The target was the S1 motif domain of polyribonucleotide nucleotidyltransferase from Bifidobacterium longum.

Target sequence: GETYNGKVVKTTSFGAFVNLTPGTDGLLHISQIRNLANGERIDAVEDVLKEGDTVEVIVQGVDDRGKISLAIP

Starting nanobody binder, numbered sequentially along the chain: QVQLVESGGGLVQAGGSLRLSCAASGYTLSNYVVGWFRQAPGKEREGVAAMNWEGDDALYADSVKGRFTISRDKGKNTVYLQMDSLKPEDTATYYCAAVSIFATSPREIHWGQGTQVTVSS

Predicted complex (target, then binder):
């Protein structure tokens, strides 16, 4: 349940890739972008996030290789 | 490994419609985001539409909103792009793409080979 202040390094139509610490990046995927807009409909990732933005995230899941998926607290 | 094969491109008159299909093989897409990108000659590849495989949340480029619809069929492991009210500006190579929700960089995006869409005036 730890919260991280991540930096958006790339936006795509799939969501935003966010850096948490050096060497640790994750995807804040499109369903989570809707959560950032407090459940309101959004039309594009860039409506709510831009490259370089700081965003508060939590680790939603970890796969067998230690790779992370991200969520909005 | 995920393999993506697009079909359904072609030549169509302005105002017409096309439906692109993208069959995925080798894996289930349950933890994936899927989508469509396009690239016109001399331009950068741009996102067109995307959705989570598990859910109804979809995002669209401003230039295609109201005209294009992304969908998928879980039983056929296939992603679709319904393209209506086509304009010459929609002319591009269209690419199906998929990425795991656990991806750490854009390099992990899986790309199809592309299918050409040409819209004549």

All structures and binding effects reported here were predicted by computation rather than measured.

## Candidate 1

Replacing binder aspartate 57 with asparagine and alanine 103 with tryptophan sharply diminished predicted affinity versus the reference, the best design so far and initially the starting sequence. In CDR2, Asp57 had contacted target Ser31 and formed a salt bridge with target Arg34, while Ala103 in CDR3 had rested against target Phe17. No reliable binding geometry emerged, and either lost charge or added bulk could have been responsible.

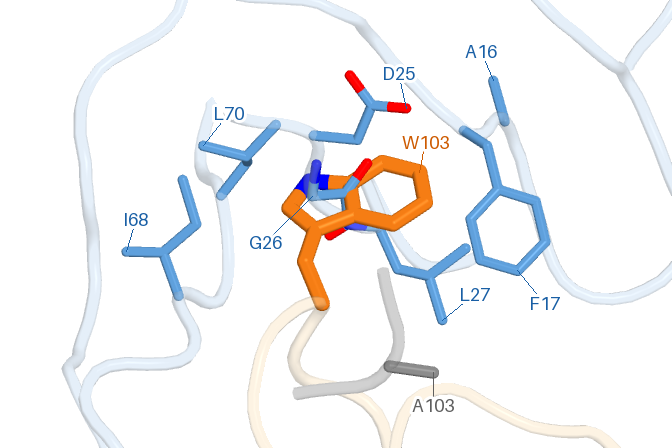
Alanine 103 to tryptophan, overlaid near target Phe17, Asp25 and Leu27, with the old side chain gray, the new orange and target residues blue. Throughout, dashed lines are the polar contacts of just the one model drawn; the text goes by what most predictions agree on, which may be fewer bonds.

## Candidate 2

With serine 105 to glycine, the binder was predicted to bind far less avidly. Ser105 in CDR3 had only grazed target Phe17, so direct contacts did not explain the loss. Glycine may have made the loop too flexible.

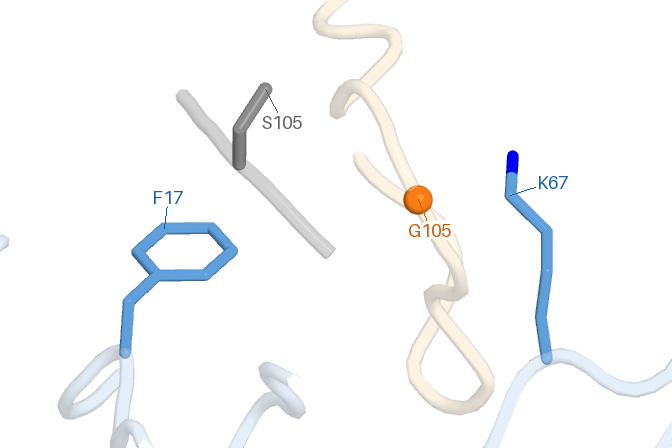
Serine 105 to glycine, overlaid near target Phe17 and Lys67.

## Candidate 3

The replacement of serine 105 with isoleucine was classed as strongly affinity-reducing in the prediction. The binder could not be placed with confidence. Since both smaller and larger residues fared poorly beside target Phe17, serine's compact, polar side chain may have supported the shape of CDR3.

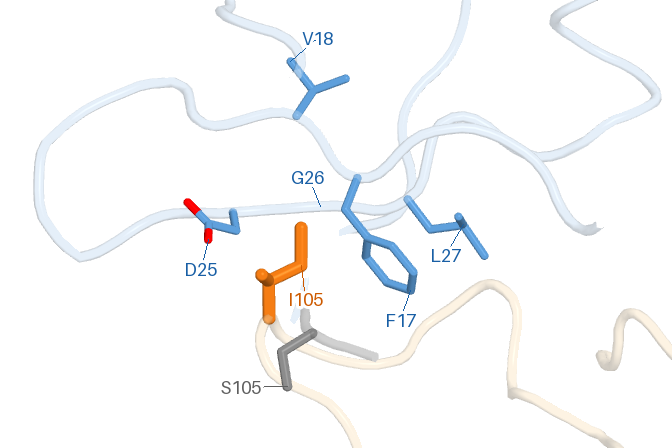
Serine 105 to isoleucine, overlaid near target Phe17, Asp25 and Leu27.

## Candidate 4

In silico, proline 106 to aspartate left affinity essentially unaltered, and the reference was kept. Pro106 in CDR3 had lain against target Lys10 and Phe17. Aspartate kept the Lys10 contact and added a salt bridge to it, but lost Phe17, plausibly an even trade. Elsewhere, binder Val33 reached target Ile30 and binder Asp62 reached target Asp43, while binder Lys65 approached the similarly charged target Arg41.

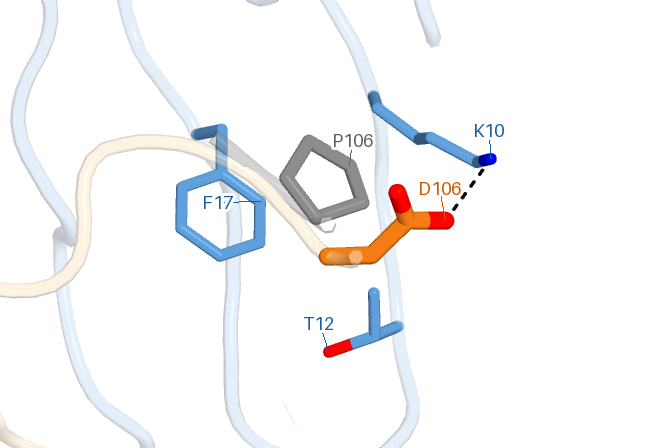
Proline 106 to aspartate, beside target Lys10, Thr12 and Phe17.

## Candidate 5

The variant combining serine 100 to alanine and phenylalanine 102 to alanine was expected to bind far less tightly than the reference. Within CDR3, Ser100 had merely brushed target Leu27, whereas Phe102 had covered target strand residues Gly61, Val62, Asp63, Lys67, Ile68 and Ser69. Removal of that ring seemed the likelier cause, although it was not tested separately.

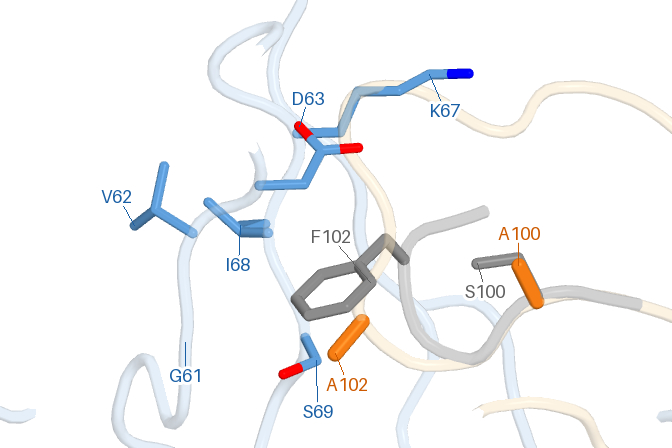
Phenylalanine 102 to alanine and serine 100 to alanine, overlaid near target Val62, Lys67 and Ile68.

## Candidate 6

In the variant with glycine 35 to arginine and leucine 59 to isoleucine, modelled binding was much weaker than in the reference. Gly35 in CDR1 had sat at the edge of target Phe14, probably with little room for arginine. Leu59 in CDR2 had contacted target Ile30 and Ile42, a hydrophobic fit that different branching might also have disturbed.

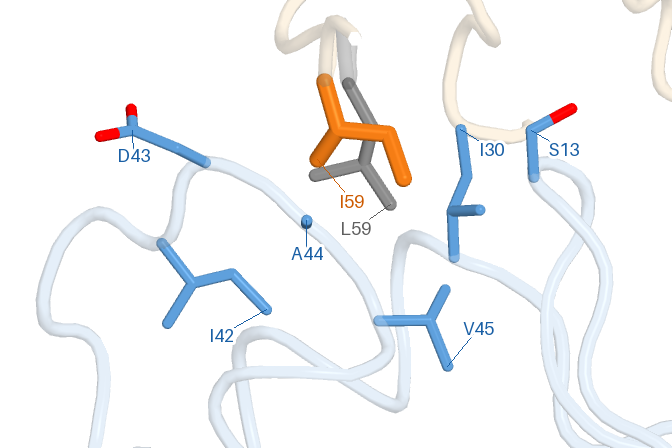
Leucine 59 to isoleucine, overlaid near target Ile30, Ile42 and Ala44.

## Candidate 7

Alanine 58 to threonine with threonine 104 to serine improved predicted affinity, and this candidate became the reference. Ala58 in CDR2 had made no persistent contact, whereas Thr58 formed a hydrogen bond to target Arg41. Ser104 in CDR3 preserved the contact with target Asp25. The new bond offered a plausible explanation, but neither replacement was isolated.

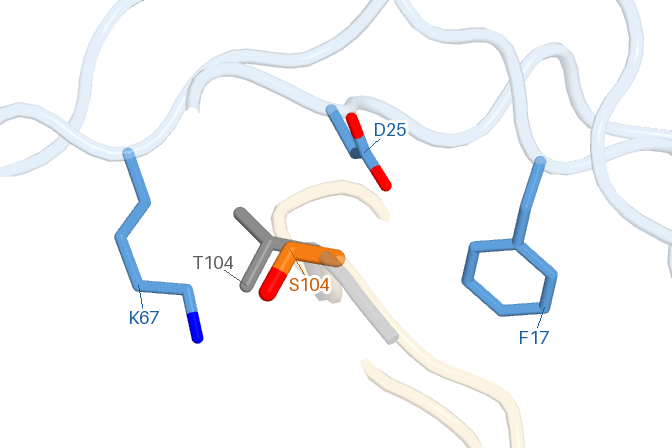
Threonine 104 to serine, beside target Phe17, Asp25 and Lys67.

## Candidate 8

With threonine 58 to aspartate, isoleucine 101 to lysine and serine 104 to arginine, the binder was expected to bind much less avidly. Thr58 had bonded to target Arg41, Ile101 in CDR3 had contacted target His29 and Ser69, and Ser104 had met target Asp25. Although two of the new charges appeared complementary to the target, no dependable complex resulted, perhaps because charged groups are costly to bury.

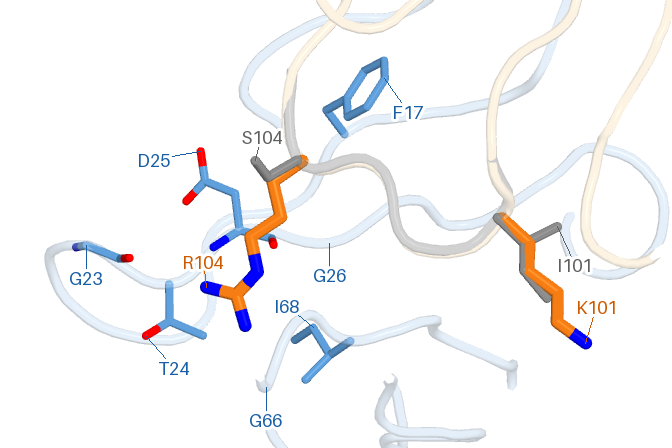
Isoleucine 101 to lysine and serine 104 to arginine, overlaid near target Phe17, Asp25 and Ile68.

## Candidate 9

Serine 105 to alanine with proline 106 to tyrosine was computed to be strongly affinity-reducing. Both original residues had bordered target Phe17, and Pro106 had also contacted target Lys10. Because aspartate had been tolerated at 106, the lost serine hydroxyl or tyrosine's bulk seemed a likelier cause than the absence of proline.

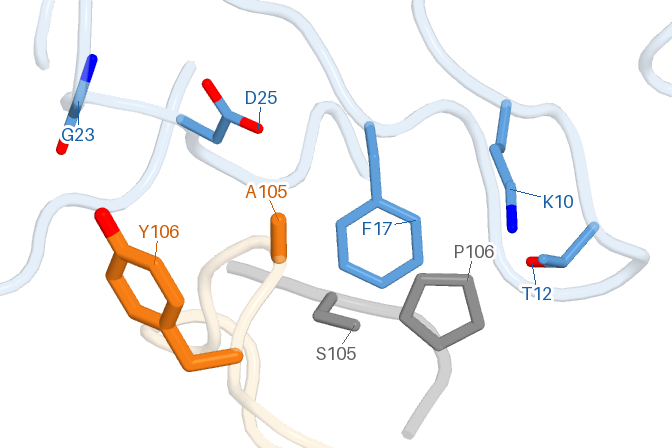
Proline 106 to tyrosine and serine 105 to alanine, overlaid near target Lys10, Thr12 and Phe17.

## Candidate 10

In silico, aspartate 57 to valine, leucine 59 to tyrosine and phenylalanine 102 to histidine together lowered affinity greatly. They removed the charge that had paired with target Arg34, enlarged the residue facing target Ile30 and Ile42, and made the ring over the target strands smaller and more polar. Any of these could have contributed.

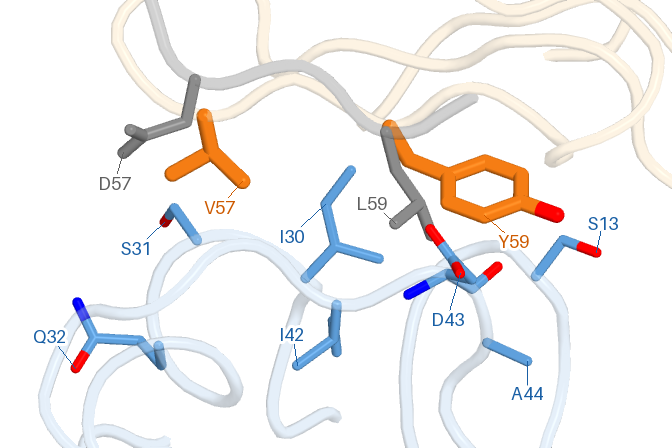
Leucine 59 to tyrosine and aspartate 57 to valine, overlaid near target Ile30, Ser31 and Ile42.

## Candidate 11

Taken alone, alanine 98 to proline gave a variant predicted to bind far less tightly than the reference. Ala98 had made only marginal contact with target Phe14, too little to explain the result. Proline restricts the backbone and lacks an amide hydrogen, so it may have distorted the base of CDR3, where binder Ala97 and Val99 met that ring.

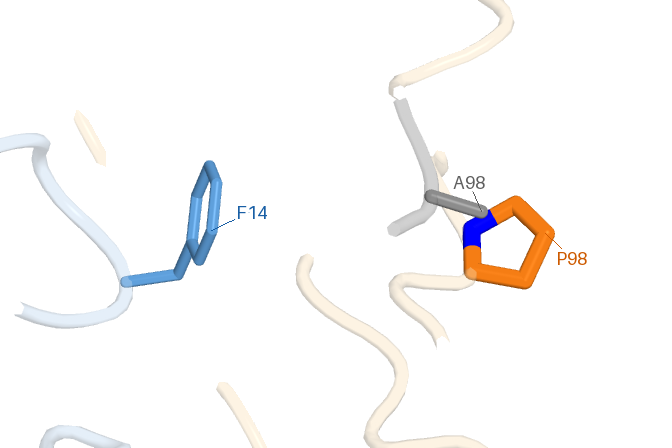
Alanine 98 to proline, beside target Phe14.

## Candidate 12

In the variant with methionine 51 to valine, phenylalanine 102 to aspartate and serine 105 to tryptophan, computed binding was far weaker than in the reference. Met51 in CDR2 had scarcely reached target Ile30. More probable causes were the exchange of the Phe102 ring for a negative charge near target Asp63 and the added bulk at the sensitive position 105.

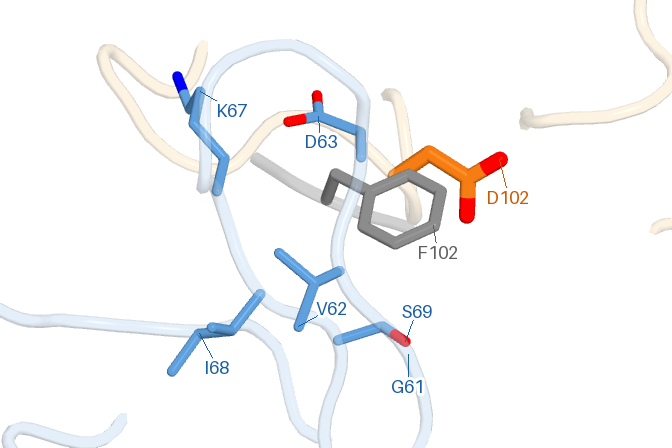
Phenylalanine 102 to aspartate, overlaid near target Val62, Asp63 and Lys67.

## Candidate 13

Asparagine 52 to leucine, aspartate 56 to glycine and isoleucine 109 to phenylalanine improved predicted affinity over the reference, and all three were carried forward. In CDR2, Leu52 exchanged a hydrogen bond to target His29 for packing against it, while position 56 made no lasting contact before or after. In CDR3, Phe109 kept the contact with target Phe14 and added target Thr12 and Phe17. Broader nonpolar contact may have helped, but individual contributions were unresolved.

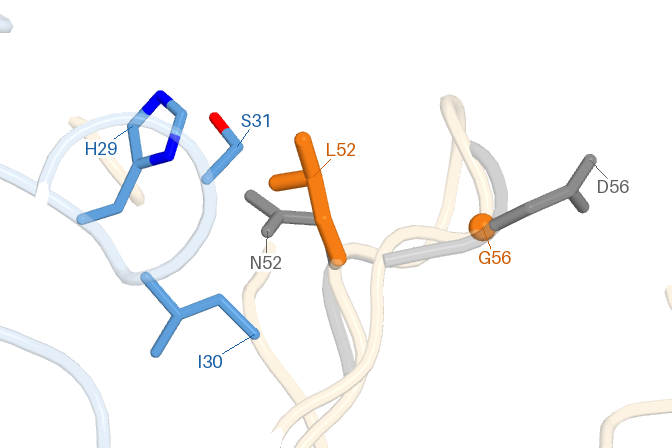
Asparagine 52 to leucine and aspartate 56 to glycine, with target His29, Ile30 and Ser31.

## Candidate 14

With serine 104 to tyrosine, serine 105 to methionine and glutamate 108 to tyrosine, the binder was modelled as binding far less avidly. Glu108 in CDR3 had formed a salt bridge with target Lys67, which neutral tyrosine could not reproduce. Enlarging the two serines may also have crowded the loop against target Asp25 and Phe17.

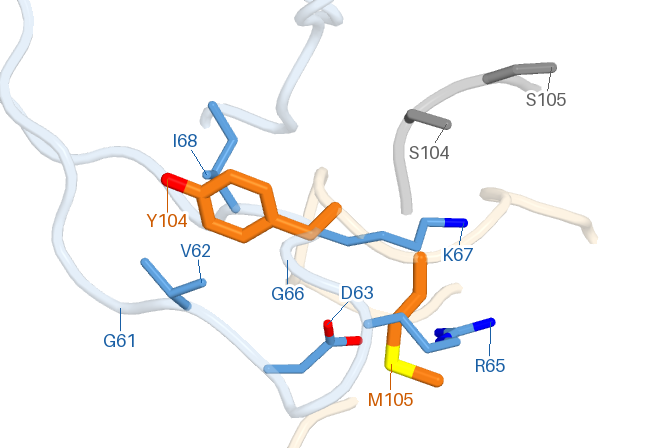
Serine 104 to tyrosine and serine 105 to methionine, overlaid near target Asp63, Arg65 and Lys67.

## Candidate 15

Valine 99 to leucine with serine 105 to glycine was predicted to be strongly affinity-reducing. Val99 in CDR3 had contacted target Phe14, but the new complex was too uncertain to reveal leucine's contacts. Glycine 105 had already been damaging alone and could have accounted for the loss.

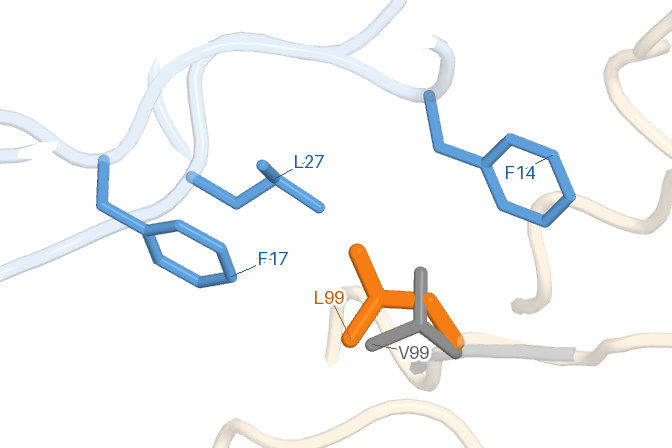
Valine 99 to leucine, overlaid near target Phe14, Phe17 and Leu27.

## Candidate 16

In silico, valine 99 to leucine by itself raised affinity, and this candidate became the reference. The longer side chain retained target Phe14 and reached target Phe17 and Leu27, apparently filling a hydrophobic space, although binder Phe109 lost its contact with Phe17. This result assigned the preceding candidate's loss to glycine 105.

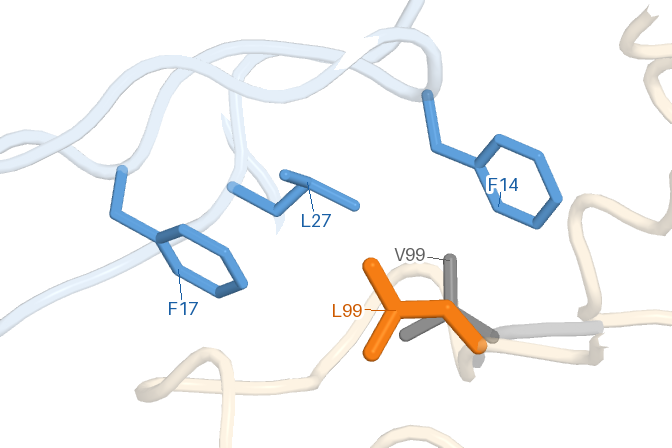
Valine 99 to leucine, beside target Phe14, Phe17 and Leu27.

## Candidate 17

The variant combining glycine 55 to threonine and serine 105 to glycine was expected to bind much less tightly than the reference. Gly55 in CDR2 had lacked any stable target contact, and Ser105 had only skimmed target Phe17. The repeatedly unfavorable glycine 105 probably sufficed, leaving the effect of Thr55 unknown.

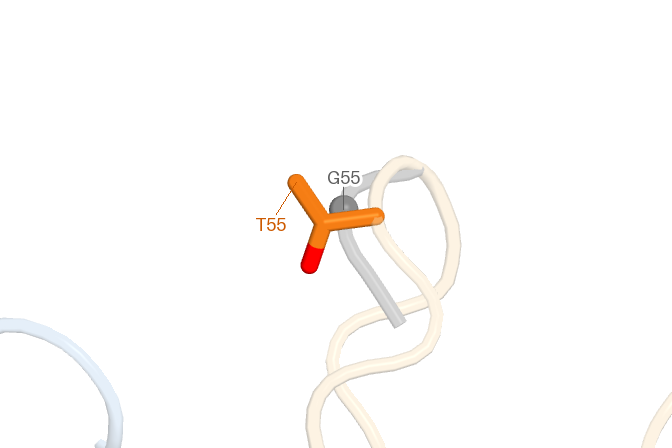
Glycine 55 to threonine, overlaid on the reference pose, with no target residue near enough to draw.

## Final design

Candidate 16 was the best overall, with predicted binding far better than at the start and a moderately confident interface. It carried the new residues Leu52, Gly56, Thr58, Leu99, Ser104 and Phe109.

Final sequence: QVQLVESGGGLVQAGGSLRLSCAASGYTLSNYVVGWFRQAPGKEREGVAAMLWEGGDTLYADSVKGRFTISRDKGKNTVYLQMDSLKPEDTATYYCAALSIFASSPREFHWGQGTQVTVSS

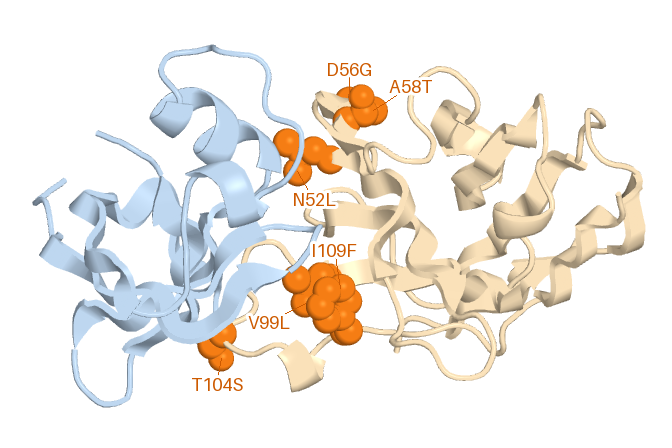
The final complex, with the target pale blue, the binder pale orange and side chains differing from the start as orange spheres.

Some polar contacts differed in the final model. Binder Thr58 made a backbone hydrogen bond with target Arg34 in place of its bond to Arg41, binder Asp57 kept target Ser31 but lacked its salt bridge, and binder Ser104 gained a hydrogen bond to target Lys67.

## What the predictions favored

The predictions favored hydrophobic coverage of target Phe14, Phe17 and Leu27. Binder Val33, Phe37, Ala50, Ala97, Leu99 and Phe109 surrounded Phe14, and leucine at 99, which reached all three, was the only individually demonstrated gain. The best design also placed phenylalanine at 102 across the target strands, leucine at 59 against target Ile30 and Ile42, and aliphatic residues at 52 and 101 against target His29. Salt bridges joined binder Glu108 to target Lys67 and binder Lys65 to target Asp43, while position 106 accepted proline or aspartate.

The predictions most clearly favored keeping serine at 105, where every candidate with a replacement fared far worse, and avoiding proline at 98. Bulky residues at 35, 103 or 104 and the loss of Phe102 or Glu108 also appeared unfavorable, although that evidence came only from combined replacements.